Designing a nanobody against Enhancer of rudimentary homolog

The surface that the binder covers is a mixed patch on the target: the sides of some helices, a stretch of strand, and nearby loops. It offers greasy side chains, aromatic rings, polar groups, an acidic loop, and strand backbone that can pair with a partner.

The target is Enhancer of rudimentary homolog from Pyroglyphidae, possibly one domain of it. Target sequence: MAHTIVLFQPGKLETRTYWDFESLNDALEYICHLYELHLKEDNPGLTTITYDISQLFDYLDSLTDLSCLVFQRAANLYAPFPRDWIKEKIFIFLKREASKNSNTNKMQS

The binder is a nanobody, a single antibody domain that usually grips its target through three loops, CDR1, CDR2 and CDR3. Starting sequence: EVQLVESGGGLVQAGESLRLSCAASGSTDDIDSTGWYRQPPGKQREGVAAIHKYGATSYAESVKGRFAISKANAKNTVYLQMNSLRPEDTAVYYCKVNKPTGEYWGQGTQVTVSS

Modelled complex:
């Protein structure tokens, strides 16, 4: 997988930051955990959090900026991708993770 | 400053429903989340449910599927619908609001569930 830089700005310009990840999936997983961490900070005694993807997307849409740069090894450059692309990849990632858990629970080995 | 007033508590029989209300007044424009907490007799206060400003909800495992938290933003009011009540749900229920300036608590409302 490709090195990925996430550009993150929840509020005003001074809140702009970035993180880097060894893969896109690591970046997507981190973004999902940011929402869970935010919810836990507000109510730390409630550790069982349930949200649907539309609520996650409402959170991501509330950010002033969210985008990423994904390294393209063949071209030796980073390609930029916007918030809607990230949301699409999160949707695919979360569906894949749900299928793994269901298949694991159904396996009788 | 935020003032919170809980209402809707009372005495009910097991299996029945109650709806609690938490009306917020004062500086309500920057509320991050609103939650319900309860203190059973002789026990420490515990979290029940919370609703975040973006709509996500959280529940204690013991009430998931029976309780539902919701909000009416136009009235600055958060509701806790409590269905299929059990004697172990007996407690004083408190509303809590989280803001950047801190947390705020209501005075509590008694819920008693008889068998």
């Amino acid at each position: 997988m490709a090195h990925t830089i996430v550009l993150f700005q929840p509020g005003k310009l001074e809140t702009r930051t970035y993180w880097d990840f060894e893969s896109l999936n690591d970046a997507l997983e981190y973004i999902c955990h940011l929402y869970e961490l935010h919810l836990k900070e507000d109510n730390p005694g409630l550790t069982t959090i349930t949200y649907d993807i539309s609520q996650l997307f409402d959170y991501l849409d509330s950010l002033t900026d969210l985008s990423c740069l994904v390294f393209q090894r063949a071209a030796n450059l980073y390609a930029p991708f916007p918030r809607d692309w990230i949301k699409e990849k999160i949707f695919i990632f979360l569906k894949r993770e749900a299928s793994k858990n269901s298949n694991t629970n159904k396996m009788q080995s | 400053e935020v003032q919170l007033v809980e209402s809707g508590g009372g005495l009910v029989q097991a299996g029945e429903s109650l709806r609690l209300s938490c009306a917020a007044s004062g500086s309500t424009d920057d509320i991050d989340s609103t939650g319900w907490y309860r203190q059973p007799p002789g026990k420490q206060r515990e979290g029940v449910a919370a609703i975040h400003k973006y709509g996500a909800t959280s529940y204690a495992e013991s009430v998931k599927g029976r309780f539902a938290i919701s909000k009416a933003n136009a009235k600055n009011t958060v509701y806790l619908q409590m269905n299929s009540l059990r004697p172990e749900d007996t407690a004083v229920y408190y509303c809590k609001v989280n803001k950047p300036t801190g947390e705020y608590w209501g005075q509590g409302t008694q819920v008693t569930v008889s068998s």

Residues are numbered sequentially along each chain. Every structure and every outcome here is a model's opinion of the interface, computed and not measured at the bench.

In the starting model, CDR2 does most of the work. The binder's His52 and Ala56 rest on the target's Leu39, Tyr54 lies against Tyr59 and Ser62, and Ser58 meets Leu46. Thr57 and Tyr59 pair backbone to backbone with the target's Thr50 and Thr48. Ser33 in CDR1 and Tyr37 in the framework hydrogen-bond to Asn43, while Asn98 in CDR3 sits on Asp42. Each design below is compared with the parent sequence, meaning the best one so far.

Q: His52 in CDR2 lies against the target's Leu39, and Lys96 in CDR3 just reaches Asp42 and Asn43. What happens with His52Asn and Lys96Gln together?

A: This design is predicted to diminish binding sharply, so the parent sequence stays. The model finds no trustworthy placement for either new side chain. Asparagine is smaller and more polar than histidine, which may suit Leu39 less well, and glutamine lacks lysine's positive charge near Asp42. The pair can't be separated, so neither change takes the blame alone.

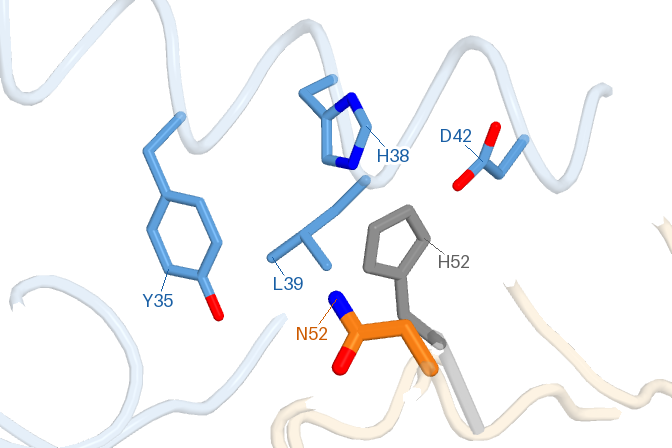
Close-up of His52Asn, with the old side chain in gray, the new one in orange, and the target's Tyr35, His38, Leu39 and Asp42 in blue. These views use one predicted model apiece and draw its polar contacts as dashes; a bond that most other predictions lack is treated as absent in the text.

Q: Gly55 in CDR2 has no side chain, and its backbone hydrogen-bonds to the target's Gln55. What does Gly55Arg do?

A: The modelled interface deteriorates badly, and the change is dropped. Arginine's position is not predicted with confidence, so the glycine's bond to Gln55 can no longer be counted on. The likely problem is bulk: a long, charged side chain arrives where there was none.

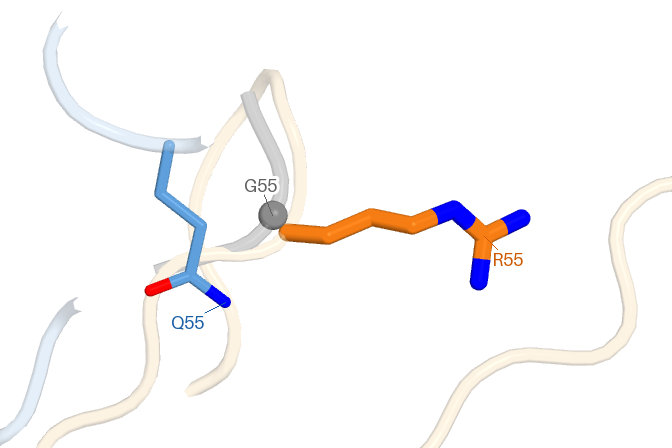
Close-up of Gly55Arg beside the target's Gln55.

Q: Ala50, at the start of CDR2, makes a small contact with the target's Asn43. Would a larger greasy residue, Ala50Ile, fill the space better?

A: It is far less likely to bind, by the model, and alanine is kept. The contact with Asn43 gives way to an uncertain pose. Isoleucine is bulkier than alanine and no better matched to a polar asparagine, so crowding is a reasonable inference.

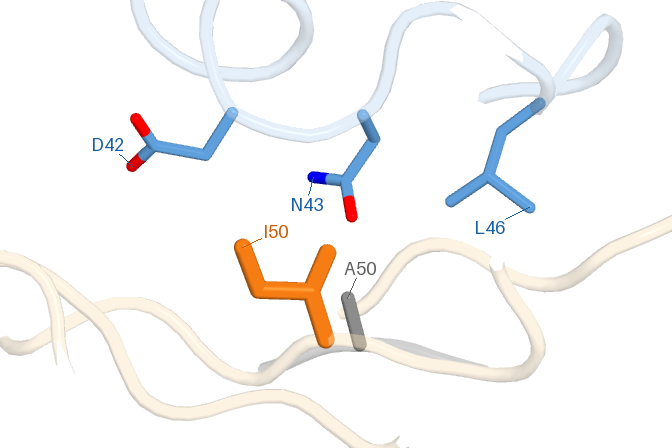
Close-up of Ala50Ile near the target's Asp42, Asn43 and Leu46.

Q: Asn98 in CDR3 sits against the target's Asp42. What if it is trimmed with Asn98Ser?

A: This one is a better predicted binder, and Ser98 joins the parent sequence. Serine still touches Asp42, and the binder's neighboring Lys96 now hydrogen-bonds to the target's Asn43. Perhaps the smaller side chain leaves the lysine more room.

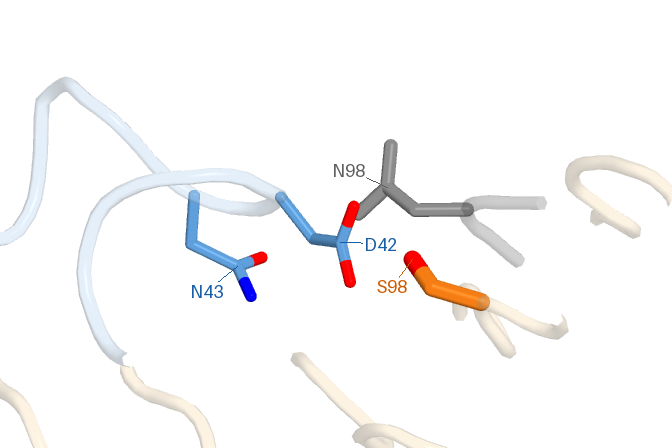
Close-up of Asn98Ser near the target's Asp42 and Asn43.

Q: Ser33 in CDR1 hydrogen-bonds to Asn43, and Tyr59 in CDR2 pairs through its backbone with Thr47 and Thr48. How does the design with Ser33Pro and Tyr59Glu fare?

A: It is a poorer predicted binder, and both changes are left behind. Pro33 touches Asp42 instead of bonding to Asn43. Glu59 keeps the backbone pairing and also touches Thr48, while His52 gains a hydrogen bond to the backbone of Leu39. Against that, Lys96 loses its hydrogen bonds to Asn43 and to the backbone of Asp42. Proline cannot replace serine's hydroxyl, which may be part of the cost, but the two changes are not tested apart.

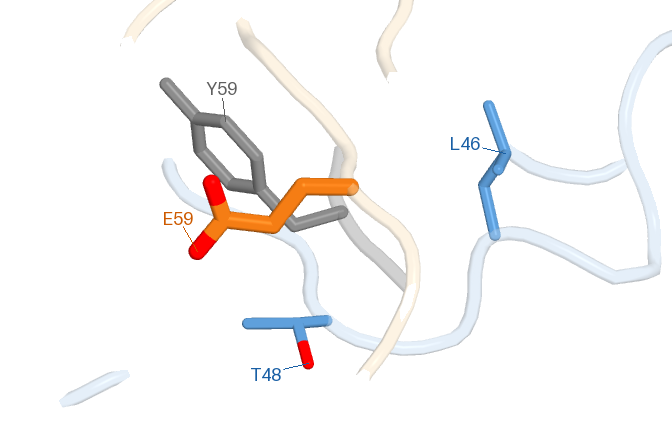
Close-up of Tyr59Glu near the target's Leu46 and Thr48.

Q: Lys53 in CDR2 has no lasting contact with the target, and Tyr59 still pairs by backbone with Thr47 and Thr48. What follows from Lys53Arg plus Tyr59Leu?

A: The modelled interface improves, and both changes are carried forward. The contacts say little about why: Arg53 also lacks a steady partner, and Leu59 keeps the same backbone pairing. Arginine preserves the positive charge, while leucine swaps an aromatic ring for a smaller greasy group. Which one helps is not resolved.

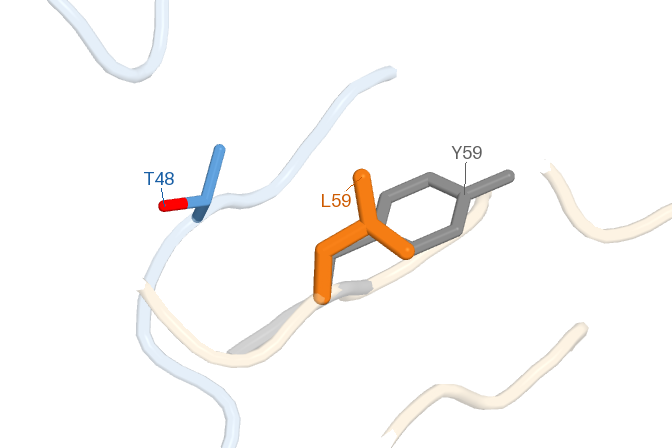
Close-up of Tyr59Leu near the target's Thr48.

Q: If residue 53 touches nothing steadily, can its charge be exchanged for a ring, as in Arg53Phe?

A: Such a design is predicted to diminish binding by a wide margin, so Arg53 remains. No reliable pose emerges for the phenylalanine. There is no lost contact to point to, and the interface doesn't explain the result; the swap does remove a positive charge and expose a greasy ring, either of which could matter.

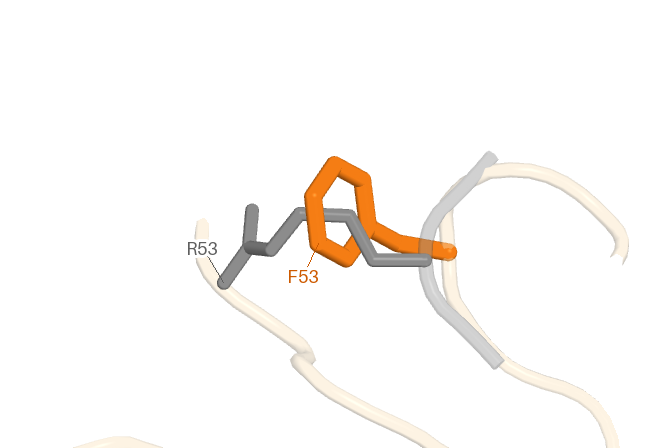
Close-up of Arg53Phe, with the variant laid onto the earlier design's pose and no target residue close enough to be drawn.

Q: Gly55 now only grazes the target's Gln55. Is a short acidic side chain, Gly55Asp, acceptable there?

A: By the model, it is much less likely to bind, and glycine stays. Aspartate makes the same slight contact with Gln55, so the contact list doesn't account for the size of the drop. With arginine also doing badly here, the opposite charges share one feature: both add a side chain where glycine has none.

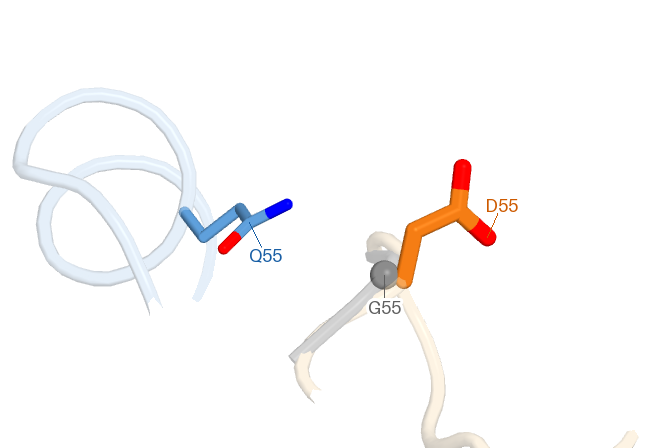
Close-up of Gly55Asp beside the target's Gln55.

Q: Thr57 in CDR2 pairs backbone to backbone with the target's Thr50. Since the side chain isn't making that bond, does Thr57Gly matter?

A: It does: this is a far poorer predicted binder, and the parent sequence is unchanged. The model is no longer sure where residue 57 goes, so the pairing is in doubt. Glycine makes a chain more flexible, which may make a strand-like pairing harder to hold.

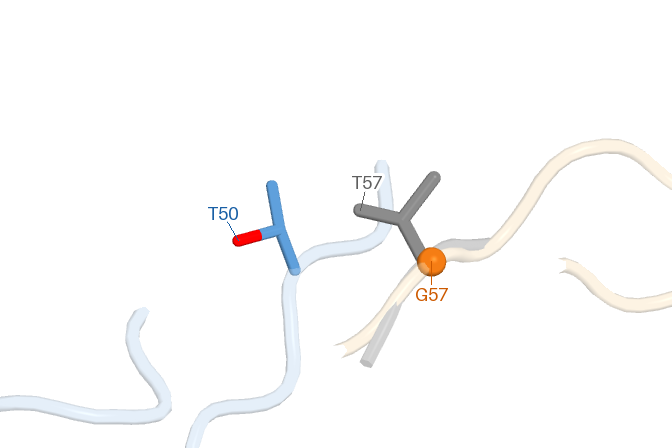
Close-up of Thr57Gly, laid onto the earlier design's pose, near the target's Thr50.

Q: Asp32 in CDR1 sits near the target's Asp42, negative beside negative. What if that charge goes with Asp32Gln, while Thr57Ala is made in CDR2?

A: The modelled interface deteriorates strongly, and neither change is kept. Gln32 only brushes His38 and Asp42. Ala57 still pairs with the backbone of Thr50, but the binder's Tyr54 loses its backbone hydrogen bond to Gln55. Easing the like charges doesn't rescue the pair, and the share of each change stays unknown.

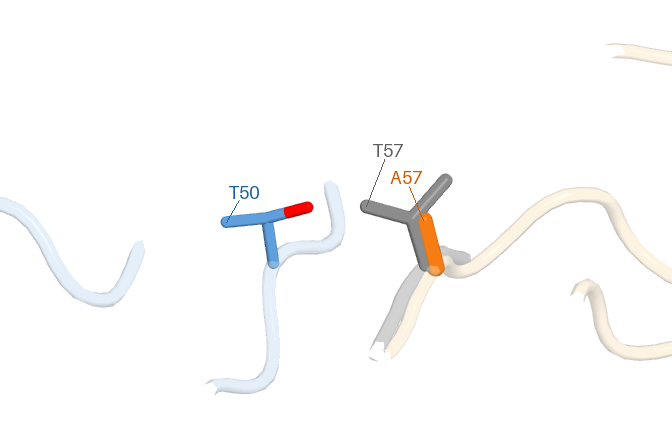
Close-up of Thr57Ala near the target's Thr50.

Q: What about two changes in the same stretch of CDR2, Gly55Arg and Thr57Gly?

A: Together they are predicted to diminish binding greatly, and the parent sequence stands. Neither residue gets a dependable position. Each change also does badly alone, so the result agrees with the earlier ones: bulk at 55 and flexibility at 57 both look unwelcome.

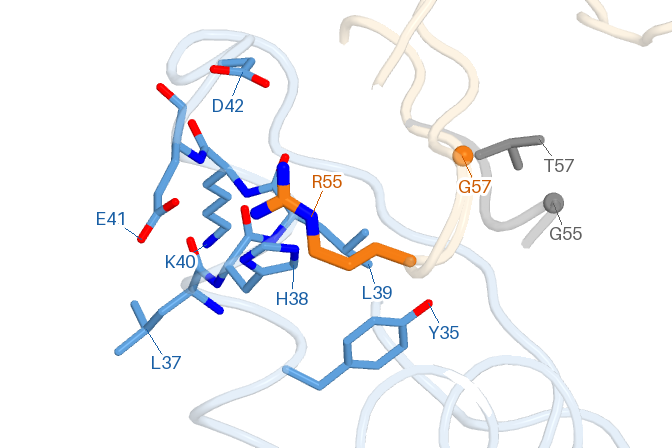
Close-up of Gly55Arg and Thr57Gly, laid onto the earlier design's pose, near the target's Tyr35 and the stretch from Leu37 to Asp42.

Q: Ser58 in CDR2 rests on the target's Leu46. Would losing only its hydroxyl, through Ser58Ala, make a difference?

A: The design is far less likely to bind, by the model, and serine is retained. Ala58 still rests on Leu46, and Tyr54 and Ala56 pick up contacts with Ser62 and Tyr35. Yet Tyr54 loses its contact and backbone bond with Gln55, and Lys96 loses its bond to Asn43. The hydroxyl may help to hold the loop's arrangement, although no direct bond shows it.

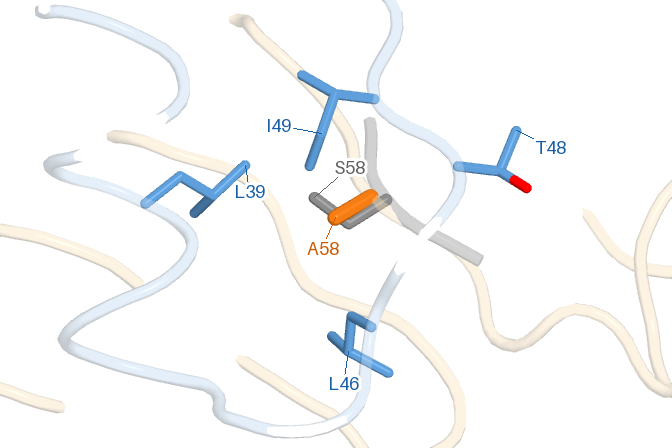
Close-up of Ser58Ala near the target's Leu39, Leu46, Thr48 and Ile49.

Q: Ala50 touches Asn43 and Ser98 touches Asp42. Can both be pared down, with Ala50Gly and Ser98Ala?

A: No gain appears; this is a much poorer predicted binder, and both changes are dropped. Both contacts become uncertain. Glycine takes away the small side chain that met Asn43, and alanine takes away a polar group near Asp42, but the two effects can't be told apart.

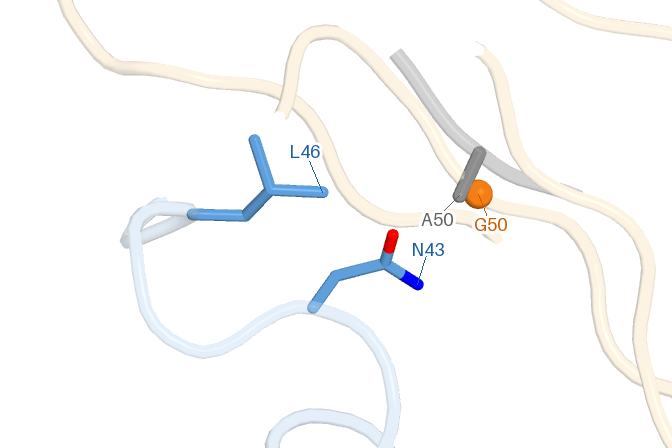
Close-up of Ala50Gly near the target's Asn43 and Leu46.

Q: Ser33 bonds to Asn43, and Tyr54 lies against Gln55, Asp58 and Tyr59. What do Ser33Gly and Tyr54Thr do together?

A: The modelled interface deteriorates heavily, and the parent sequence holds. Gly33 has no steady contact. Thr54 bonds to Tyr35 and still meets Gln55 and Tyr59, but it loses Asp58 and the backbone bond to Gln55. Ser98 also leaves Asp42, while His52 gains a bond to His38. Threonine's smaller surface may be one cause, with the lost serine another.

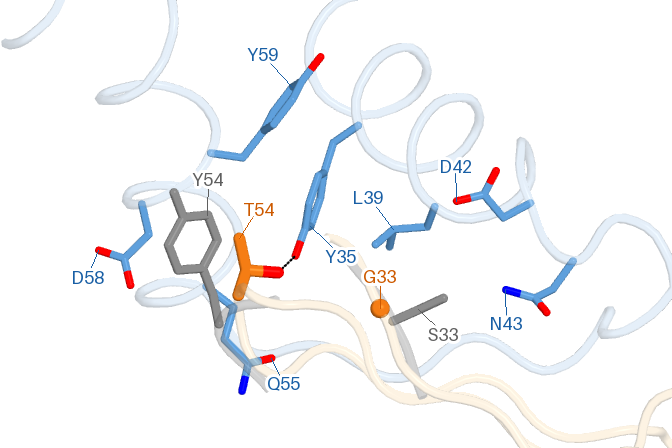
Close-up of Tyr54Thr and Ser33Gly near the target's Tyr35, Leu39, Asp42, Asn43, Gln55, Asp58 and Tyr59.

Q: Ala56 in CDR2 lies on the target's Leu39 and Tyr51, and Ser98 on Asp42. What comes of Ala56Val with Ser98Asp?

A: Binding is predicted to diminish steeply, so alanine and serine remain. The model can't place either new residue with confidence. Asp98 would put a second negative charge near the target's Asp42, a plausible source of repulsion, but valine's extra bulk could also contribute.

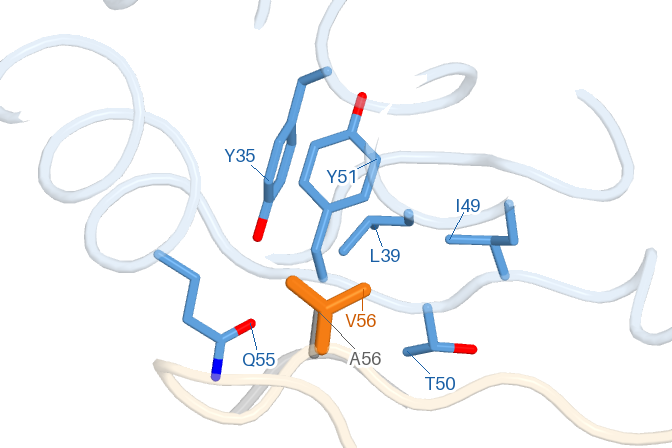
Close-up of Ala56Val, laid onto the earlier design's pose, near the target's Tyr35, Leu39, Ile49, Thr50, Tyr51 and Gln55.

Q: Does Tyr54 need its hydroxyl, or is the ring enough, as in Tyr54Phe?

A: The prediction barely moves: this design is about as likely to bind as the parent sequence, which is kept. Phe54 holds the backbone bond to Gln55 and the contacts with Asp58 and Tyr59, trading its contact with Gln55 for one with Ser62. The aromatic ring seems to matter more than the hydroxyl.

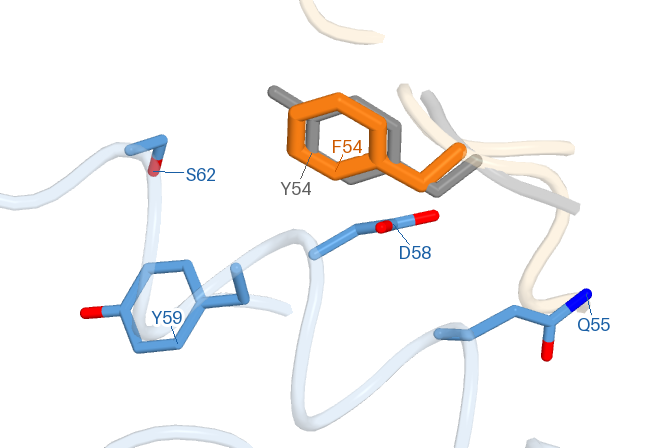
Close-up of Tyr54Phe near the target's Gln55, Asp58, Tyr59 and Ser62.

Q: Ser58 is small and polar. Would a larger polar residue, Ser58His, cover Leu46 better?

A: It is a far poorer predicted binder, and serine stays. Histidine has no confident position, so the contact with Leu46 is in question. Size is the likely difficulty, since histidine is polar too but much larger.

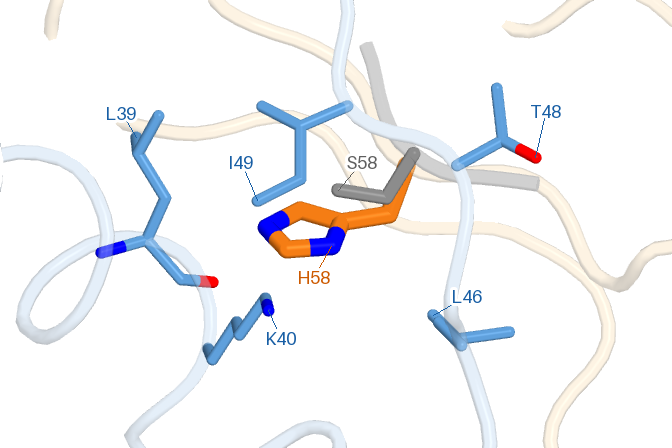
Close-up of Ser58His near the target's Leu39, Lys40, Leu46, Thr48 and Ile49.

Q: Thr57 and Leu59 both pair by backbone with the target's strand, at Thr50 and at Thr47 and Thr48. Can they take larger greasy side chains, Thr57Ile and Leu59Phe?

A: The modelled interface neither improves nor deteriorates noticeably, and the parent sequence is kept. Both residues keep their backbone pairing, which fits the even result. Because the changes come together, a small gain from one could hide a small loss from the other.

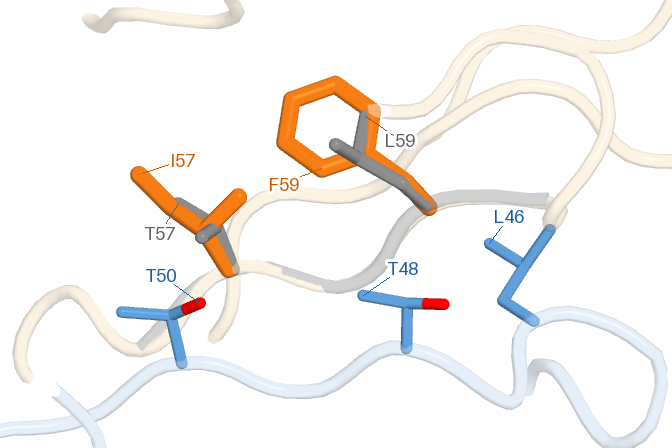
Close-up of Leu59Phe and Thr57Ile near the target's Leu46, Thr48 and Thr50.

The best design overall is therefore the starting sequence with Asn98Ser, Lys53Arg and Tyr59Leu. It is predicted to be a far better binder than the start, though the model is only moderately confident in its interface. Final sequence: EVQLVESGGGLVQAGESLRLSCAASGSTDDIDSTGWYRQPPGKQREGVAAIHRYGATSLAESVKGRFAISKANAKNTVYLQMNSLRPEDTAVYYCKVSKPTGEYWGQGTQVTVSS

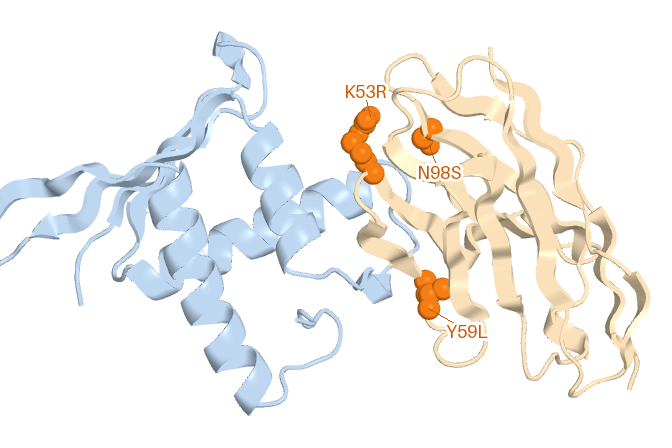
The whole final complex, with the target in pale blue, the binder in pale orange, and the side chains that differ from the start as orange spheres.

What does this target want from a binder? The predictions favor a compact CDR2 that pairs with the target's strand from Thr47 to Thr50. Position 55 favors glycine, since both side chains tried there do badly. Position 58 favors serine: alanine is too plain and histidine probably too large. Position 50 favors alanine, with isoleucine clearly worse and glycine worse in a pair. At 54 an aromatic ring is favored, tyrosine or phenylalanine alike, against Gln55, Asp58 and Tyr59.

At 57, threonine is the safe choice and glycine one to avoid; isoleucine looks tolerable and alanine doubtful, both judged only in pairs. At 59, leucine or phenylalanine appears to suit the site better than glutamate, again from paired changes. At 53 the predictions favor arginine over phenylalanine, for reasons the contacts don't show.

Around the target's Asp42 and Asn43, they favor a small polar serine at 98, with Lys96 and Ser33 free to bond. Extra negative charge there is best avoided, though aspartate at 98 was only tried beside another change. The same doubt covers replacements at 32, 33, 52, 56 and 96: all fare poorly, but never alone, so keeping the parent residues is the cautious choice.